The target was a DUF4440 domain-containing protein from Actinomycetota, or possibly one domain of it, with this sequence: MGEPDRDAALLIAEQRLQEAQRNGDVAELDRLLDDRLVAIGPDGTRFSKADDLEGYRSGGSVVDELTQESLESLVVGTTGVTFVVCRVTGRFGGVPLTARLRYTRTWAFGADVGWRIVAAQLTVVG

The site comprised strand residues V62–E65, T89–R91 and P96, helical R22 and N23, and loop residues G24, D25 and G59. All structures and effects on binding described here were computed, not measured.

The binder was a nanobody, numbered sequentially along its chain, and its starting sequence served as the first baseline: QVQLVESGGGLVQAEGSLRLSCLVSGDTFSSAILGWYRQAPGKQREFVARINKDGDTNYADSVRGRFTISKDNSKKTLYLQMGSLQPEDTAVYYCRLRYGLSYWGQGTQVTVSS

Here is the predicted structure of the unmutated complex.
């Protein structure tokens, strides 16, 4: 896959991720998250792929509404970055949350698996 | 297959009340995350209320204090008690079940006249 095709595939992967989050679709999240994922929440707490999947599986994380306000992307070779602002309503870490989040997701491209998220950082902006 | 059937919609005057019901088939009801969403003409579907398997609830700000979500596991029925209804609450109301996948009902119309 050439670099322009990777750009389009990255935008599709970001939308797949957001839809999986809206549905609590653990199987789809498992396909989109790299096993080495390191994510940093808005309070600086670090969590793994296993933590993220268990949150959705258990009901500790529930997305009731997720609305994308902006999306920007950058692809350099097999590294992709998505920069997103979303409004979210739901439950995270067992606690209700209604917020605007700004987040950066770093993706790695594999020929057999496509784009998978290897890092993420989230910040509350409102 | 999971099927959801909403009922209880209709025409009501402003400040009135309605109770919506959603009957769910299948065996996942008690373990699922259940919710109500609504869609007004020309608008996107929006969140109204949710209840987790443990009974924990969440509400959209626009309905908090006026609407109450509840469920009866033995009847496999989800409820939405809507009070102090306003014309802005006019919409098709959908129930939703999440259990690994998400399932939607066909909707019930609520119309609030002034």
């Amino acid at each position: 896959m050439g670099e322009p095709d990777r750009d389009a595939a990255l935008l599709i992967a970001e939308q797949r991720l957001q839809e999986a989050q809206r549905n609590g679709d653990v199987a789809e999240l498992d396909r989109l998250l790299d096993d080495r994922l390191v994510a940093i929440g808005p309070d600086g707490t670090r969590f793994s792929k296993a933590d993220d999947l268990e949150g959705y599986r258990s009901g500790g994380s529930v997305v009731d509404e997720l609305t994308q306000e902006s999306l920007e992307s950058l692809v350099v070779g097999t590294t992709g970055v998505t920069f997103v602002v979303c409004r979210v309503t739901g439950r995270f870490g067992g606690v209700p949350l209604t917020a605007r989040l700004r987040y950066t997701r770093t993706w790695a491209f594999g020929a057999d698996v496509g784009w998978r998220i290897v890092a993420a950082q989230l910040t509350v902006v409102g | 297959q999971v099927q959801l059937v909403e009922s209880g919609g209709g025409l009501v005057q402003a400040e009135g009340s309605l109770r919506l019901s959603c009957l769910v088939s299948g065996d996942t009801f008690s373990s699922a995350i259940l919710g109500w969403y609504r869609q007004a003409p020309g608008k996107q579907r929006e969140f109204v209320a949710r209840i987790n398997k443990d009974g924990d609830t969440n509400y959209a700000d626009s309905v908090r204090g006026r609407f109450t979500i509840s469920k009866d596991n033995s009847k496999k029925t989800l409820y939405l008690q809507m009070g102090s209804l306003q014309p802005e609450d006019t919409a098709v109301y959908y129930c939703r079940l999440r259990y690994g996948l998400s399932y939607w009902g066909q909707g019930t119309q609520v119309t609030v006249s002034s």

In the starting model, the nanobody's I33 rested on target V62, while framework residues Y37 and F47 and several CDR side chains gathered around target D64. Each design was built from and compared with the baseline, the best sequence up to that point.

G100S, in CDR3, was predicted to diminish binding. Glycine had only grazed target G24 and D25, and the serine design could not be placed reliably on the target. Such faint contacts did not explain the loss.

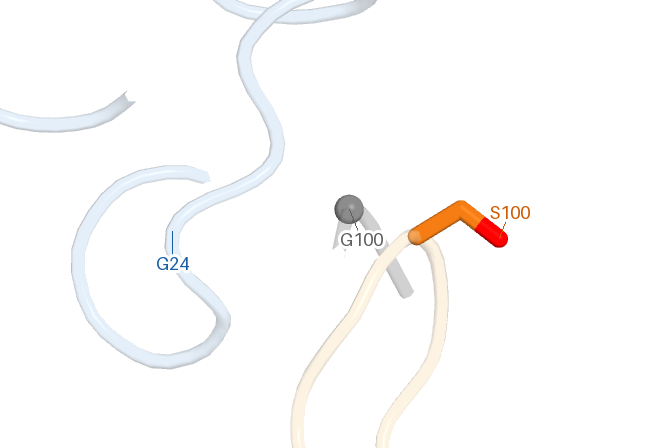
G100S beside target G24, with the old side chain in gray, the new in orange and the target in blue. These views use one predicted model apiece and draw its polar contacts as dashes; the text follows the consensus of the predictions, so the two can differ.

With A32S/I33V/K53P/R98N, predicted affinity fell, and the binding mode became uncertain. In CDR3, R98 had formed a salt bridge with target D64 and a hydrogen bond to the V63 backbone; in CDR1, I33 had covered target V62. Shorter side chains might have missed these partners, although no substitution could be singled out.

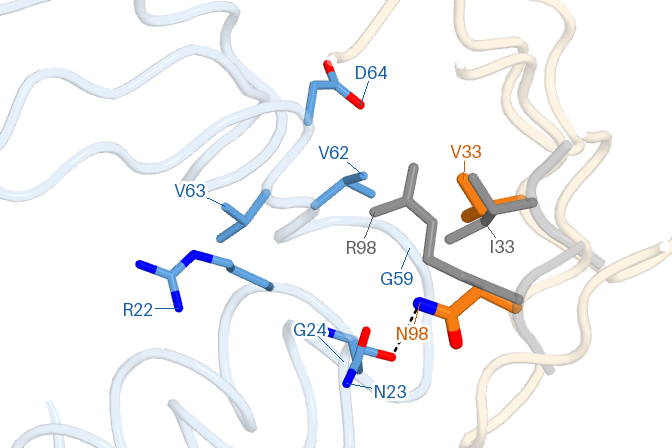
R98N and I33V near target V62, V63 and D64.

The R50L/K53Y/N58L/S102L design was predicted to bind more weakly. No dependable complex emerged. Leucines in CDR2 could reproduce neither the salt bridge from R50 to target D64 nor the hydrogen bond from N58, so the carboxylate plausibly lost two polar partners at once.

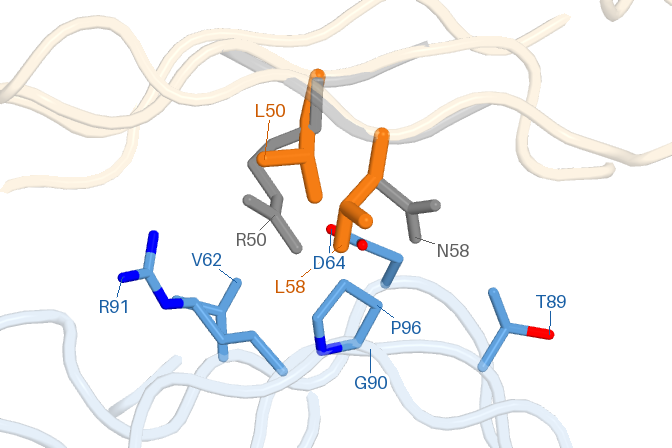
R50L and N58L, overlaid on the earlier pose, near target D64 and R91.

D56A left predicted affinity about the same and was not kept. CDR2 lost a salt bridge to target R91, which alanine scarcely reached, but the nanobody's N52 gained a hydrogen bond to the target G59 backbone. The two effects may have offset each other.

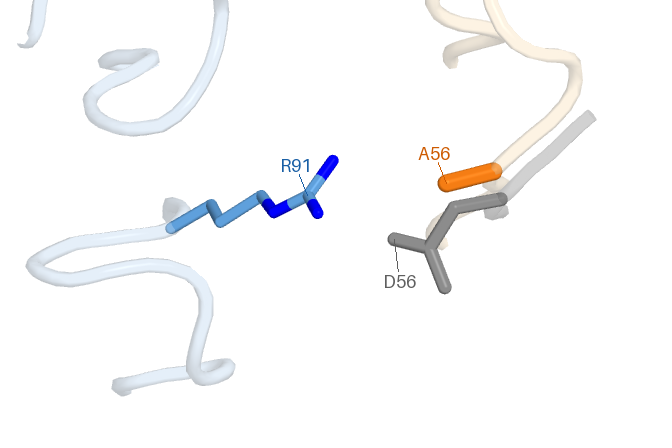
D56A beside target R91.

Predicted affinity decreased with R50D/S102L, which gave no trustworthy model of the complex. R50 had lain against target V62 and paired with D64, so aspartate would have set one negative charge against another. The loss of S102, which had packed against target N23, could also have contributed.

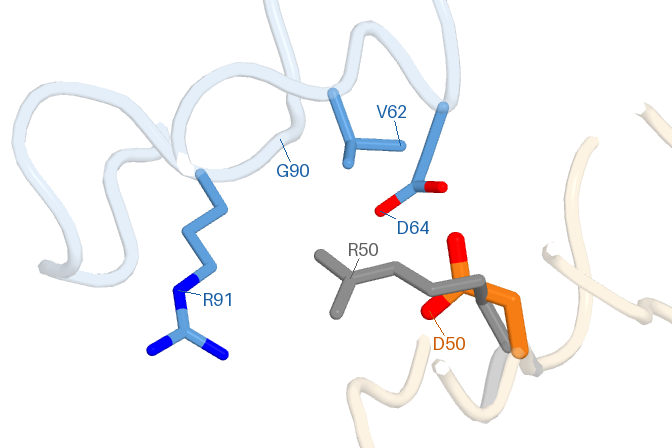
R50D, overlaid on the earlier pose, near target V62, D64 and R91.

N52D/G55D/N58Y/S102A was predicted to diminish binding, leaving the nanobody's placement unresolved. N58 had hydrogen-bonded to target D64 and S102 had rested on target N23, whereas N52 and G55 had made little or no contact. The four effects could not be separated.

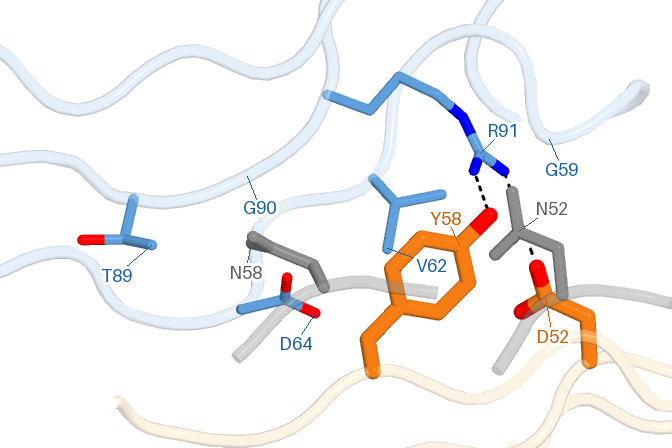
N58Y and N52D near target G59, D64 and R91.

N52D alone was predicted to boost binding and became the baseline. Asparagine had merely brushed target G59, V62 and R91; the similarly sized aspartate formed a salt bridge with R91. The nanobody's F47 also gained a backbone hydrogen bond to target E65. The preceding loss therefore probably involved the other three substitutions.

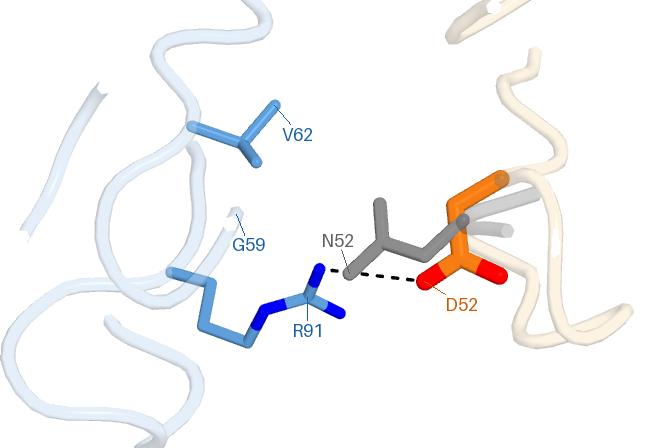
N52D near target G59, V62 and R91.

Predicted affinity rose again with D52N/D56A/N58D/L101E, and all four substitutions were carried forward. Positions 52 and 56 gave up their salt bridges to target R91, while position 58 traded its hydrogen bond to target D64 for a bridge to R91. The restored N52 bonded to the target G59 backbone, S102 gained a hydrogen bond to target N23, and E101 made no lasting contact. One well-placed carboxylate may have served R91 better than two elsewhere, though the gain belonged to the whole set.

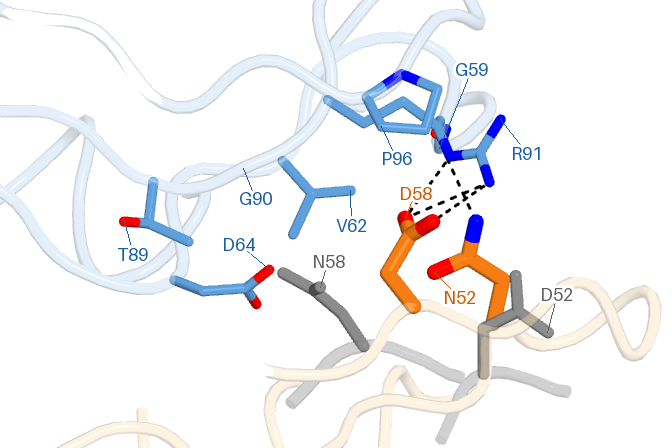
N58D and D52N near target G59, D64 and R91.

The K53P/G100A design was predicted to bind more tightly and became the new baseline. The contacts did not account for this. Proline lost the hydrogen bond that K53 had made to the target R57 backbone, alanine only skimmed target G24 and D25, and S102 went from hydrogen bonding with target N23 to packing against it. Both substitutions restrict backbone motion, so they may have steadied CDR2 and CDR3.

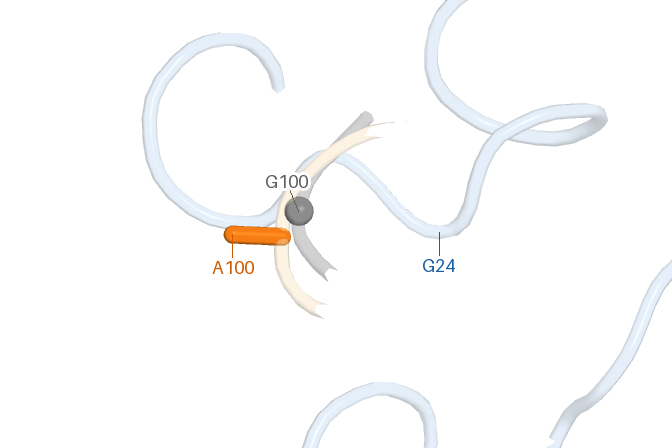
G100A beside target G24.

N52M/A56P/D58G/A100Y caused predicted affinity to fall sharply, with no reliable binding mode. Glycine removed the side chain that had paired with target R91 and packed against P96, and methionine lacked the amide of N52, which had bonded to target G59. Either loss could have mattered, as could the added proline or tyrosine.

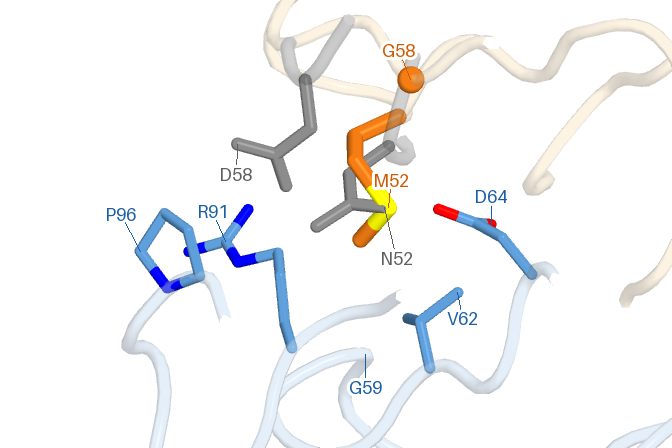
N52M and D58G near target G59, R91 and P96.

R50E/R96V was predicted to diminish binding greatly, and the complex was poorly defined. Glutamate reversed the charge facing target D64. In CDR3, valine could not replace the hydrogen bonds from R96 to target N23 and the R22 backbone. Two separate parts of the interface were probably compromised.

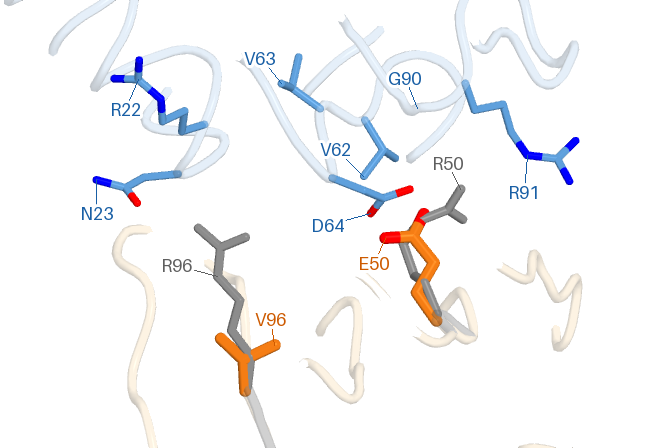
R50E and R96V, overlaid on the earlier pose, near target R22, N23 and D64.

The R50E/E101Y design was also predicted to bind far more weakly and lacked a convincing pose. Since E101 had hardly reached target N23, repulsion between the new E50 and target D64 was the likelier cause, although an effect of tyrosine was not excluded.

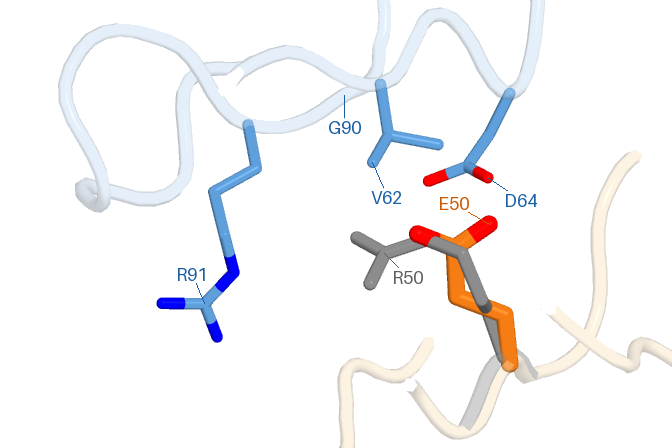
R50E, overlaid on the earlier pose, near target V62, D64 and R91.

With D58K, predicted affinity decreased steeply and the nanobody no longer had a well-defined position. This single substitution put a positive charge where aspartate had paired with target R91, presumably turning attraction into repulsion.

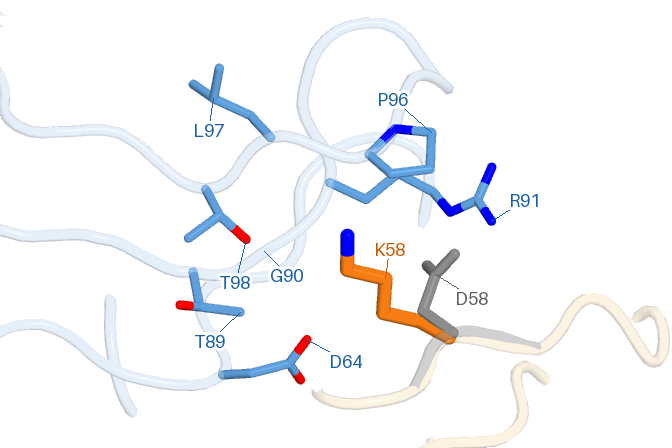
D58K, overlaid on the earlier pose, near target D64, R91 and P96.

D58Y was predicted to diminish binding severely, again without a credible complex. Aromatic rings can stack against arginine and proline, but tyrosine apparently could not stand in for a small carboxylate beside target R91 and P96.

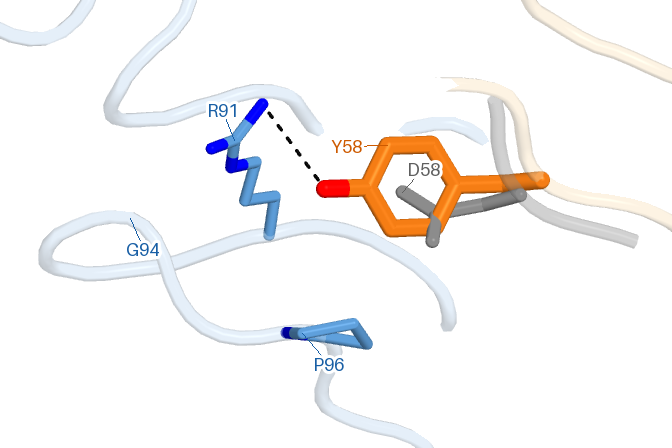
D58Y near target R91, G94 and P96.

Predicted affinity fell with S102Q. Glutamine kept serine's packing against target N23 and added a hydrogen bond to it, so the contacts alone did not explain the result. The cost of ordering a longer, more flexible side chain may have outweighed the new bond.

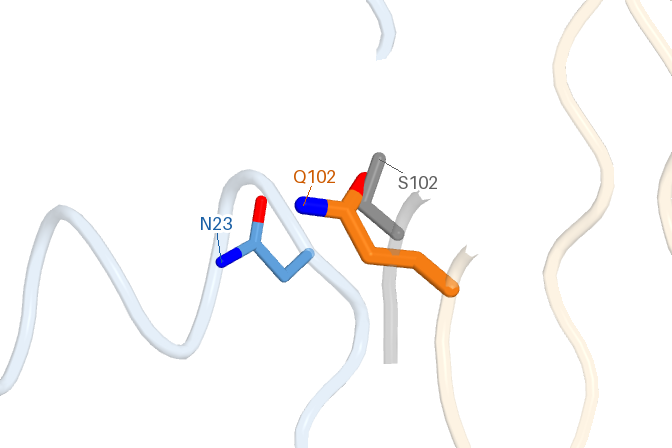
S102Q beside target N23.

R50P/D58F/R96G/S102T produced a large decrease in predicted affinity, and no pose could be trusted. It removed the side chains that had formed salt bridges with target D64 and R91, along with the one that had hydrogen-bonded to target R22 and N23. With so much lost together, the individual costs remained unknown.

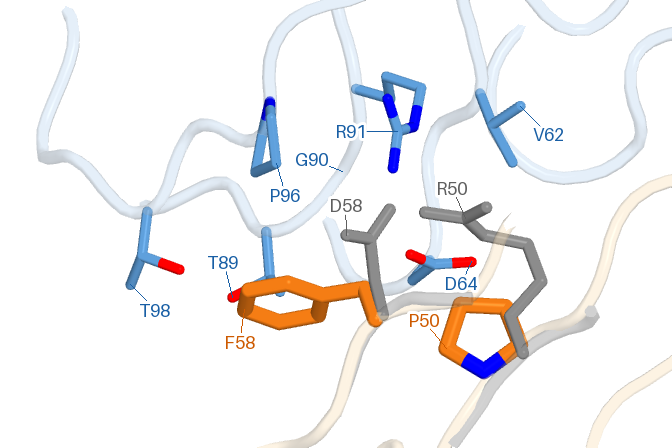
D58F and R50P, overlaid on the earlier pose, near target D64, R91 and P96.

The R98Q design was predicted to bind much more weakly, with no settled binding mode. In the baseline, R98 had hydrogen-bonded to the backbones of target R22 and V63, packed against N23 and formed a salt bridge with D64. Glutamine, shorter and neutral, was probably unable to link the target's helix and strand in this way.

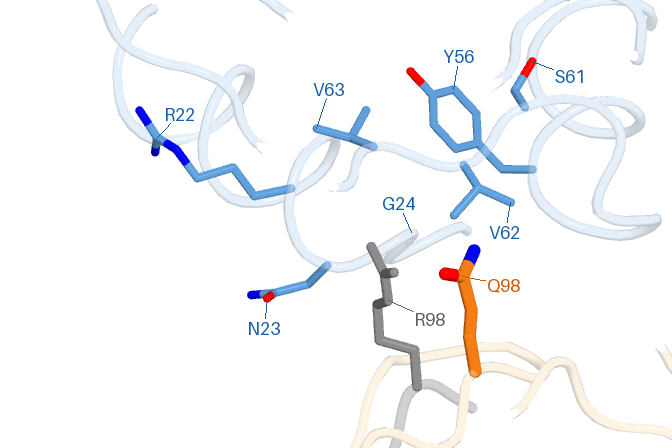
R98Q near target R22, N23 and V63.

R50K/A100K lowered predicted affinity markedly and left the complex in doubt. Lysine preserved the charge at position 50 but not the flat guanidinium group, which may have been needed against target V62 and D64. Alternatively, the lysine replacing A100 may have fitted poorly beside target G24 and D25.

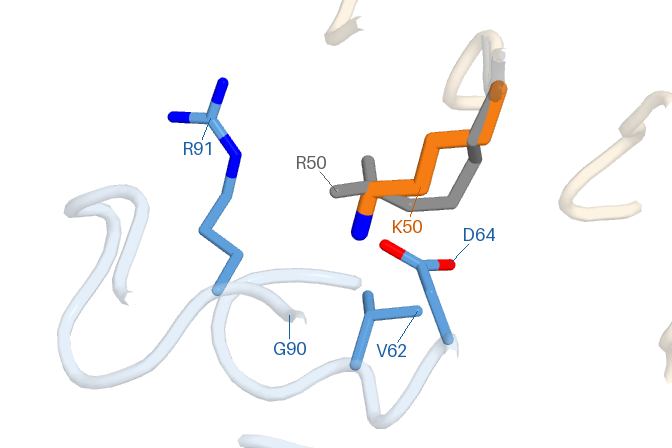
R50K, overlaid on the earlier pose, near target V62, D64 and R91.

D58N was predicted to diminish binding. Asparagine hydrogen-bonded to target D64 and T89 but lost aspartate's salt bridge to R91 and its packing on P96. The nanobody's D54 paired with R91 instead, apparently without making up the difference. Because the two side chains are nearly the same size, the result pointed to the charge at position 58.

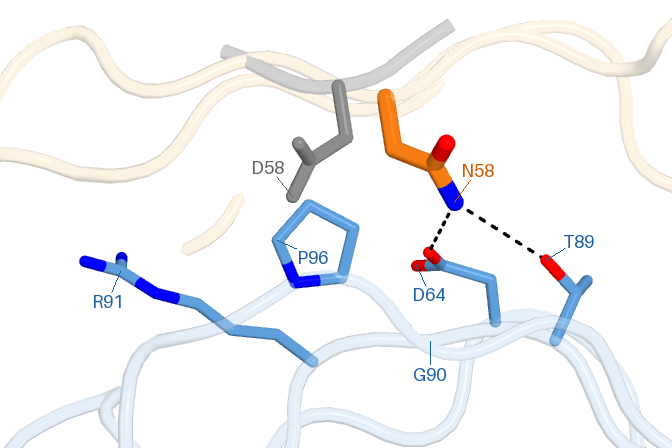
D58N near target D64, T89, R91 and P96.

The best design overall carried K53P/D56A/N58D/G100A/L101E. It was predicted to bind far more tightly than the starting nanobody, although its modelled interface was only moderately certain. Its sequence was: QVQLVESGGGLVQAEGSLRLSCLVSGDTFSSAILGWYRQAPGKQREFVARINPDGATDYADSVRGRFTISKDNSKKTLYLQMGSLQPEDTAVYYCRLRYAESYWGQGTQVTVSS

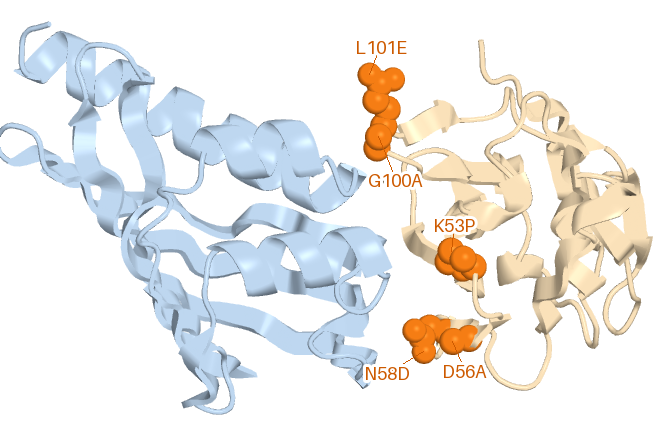
The final complex, with the target in pale blue, the nanobody in pale orange and side chains that differ from the start as orange spheres.

Overall, the predictions favored a binder that matched two neighboring target charges, D64 and R91. Single substitutions gave the clearest support to arginine at nanobody position 98, reaching D64 and the R22 and V63 backbones, and to aspartate at position 58, facing R91 and P96. They also favored keeping R50 against target V62 and D64, and R96 against target R22 and N23, although these arginines were only ever changed alongside other residues.

Around this core, the preferred model had hydrophobic I33 on target V62, aromatic Y37 and F47 along the target strand at D64 and E65, the N52 amide at target G59, and a small serine at position 102 against target N23. Proline at 53 and alanine at 100 were favored as a pair. The predictions argued against acidic residues at position 50, neutral or positive replacements for D58, shortening and neutralizing R98, and serine at position 100 or glutamine at 102.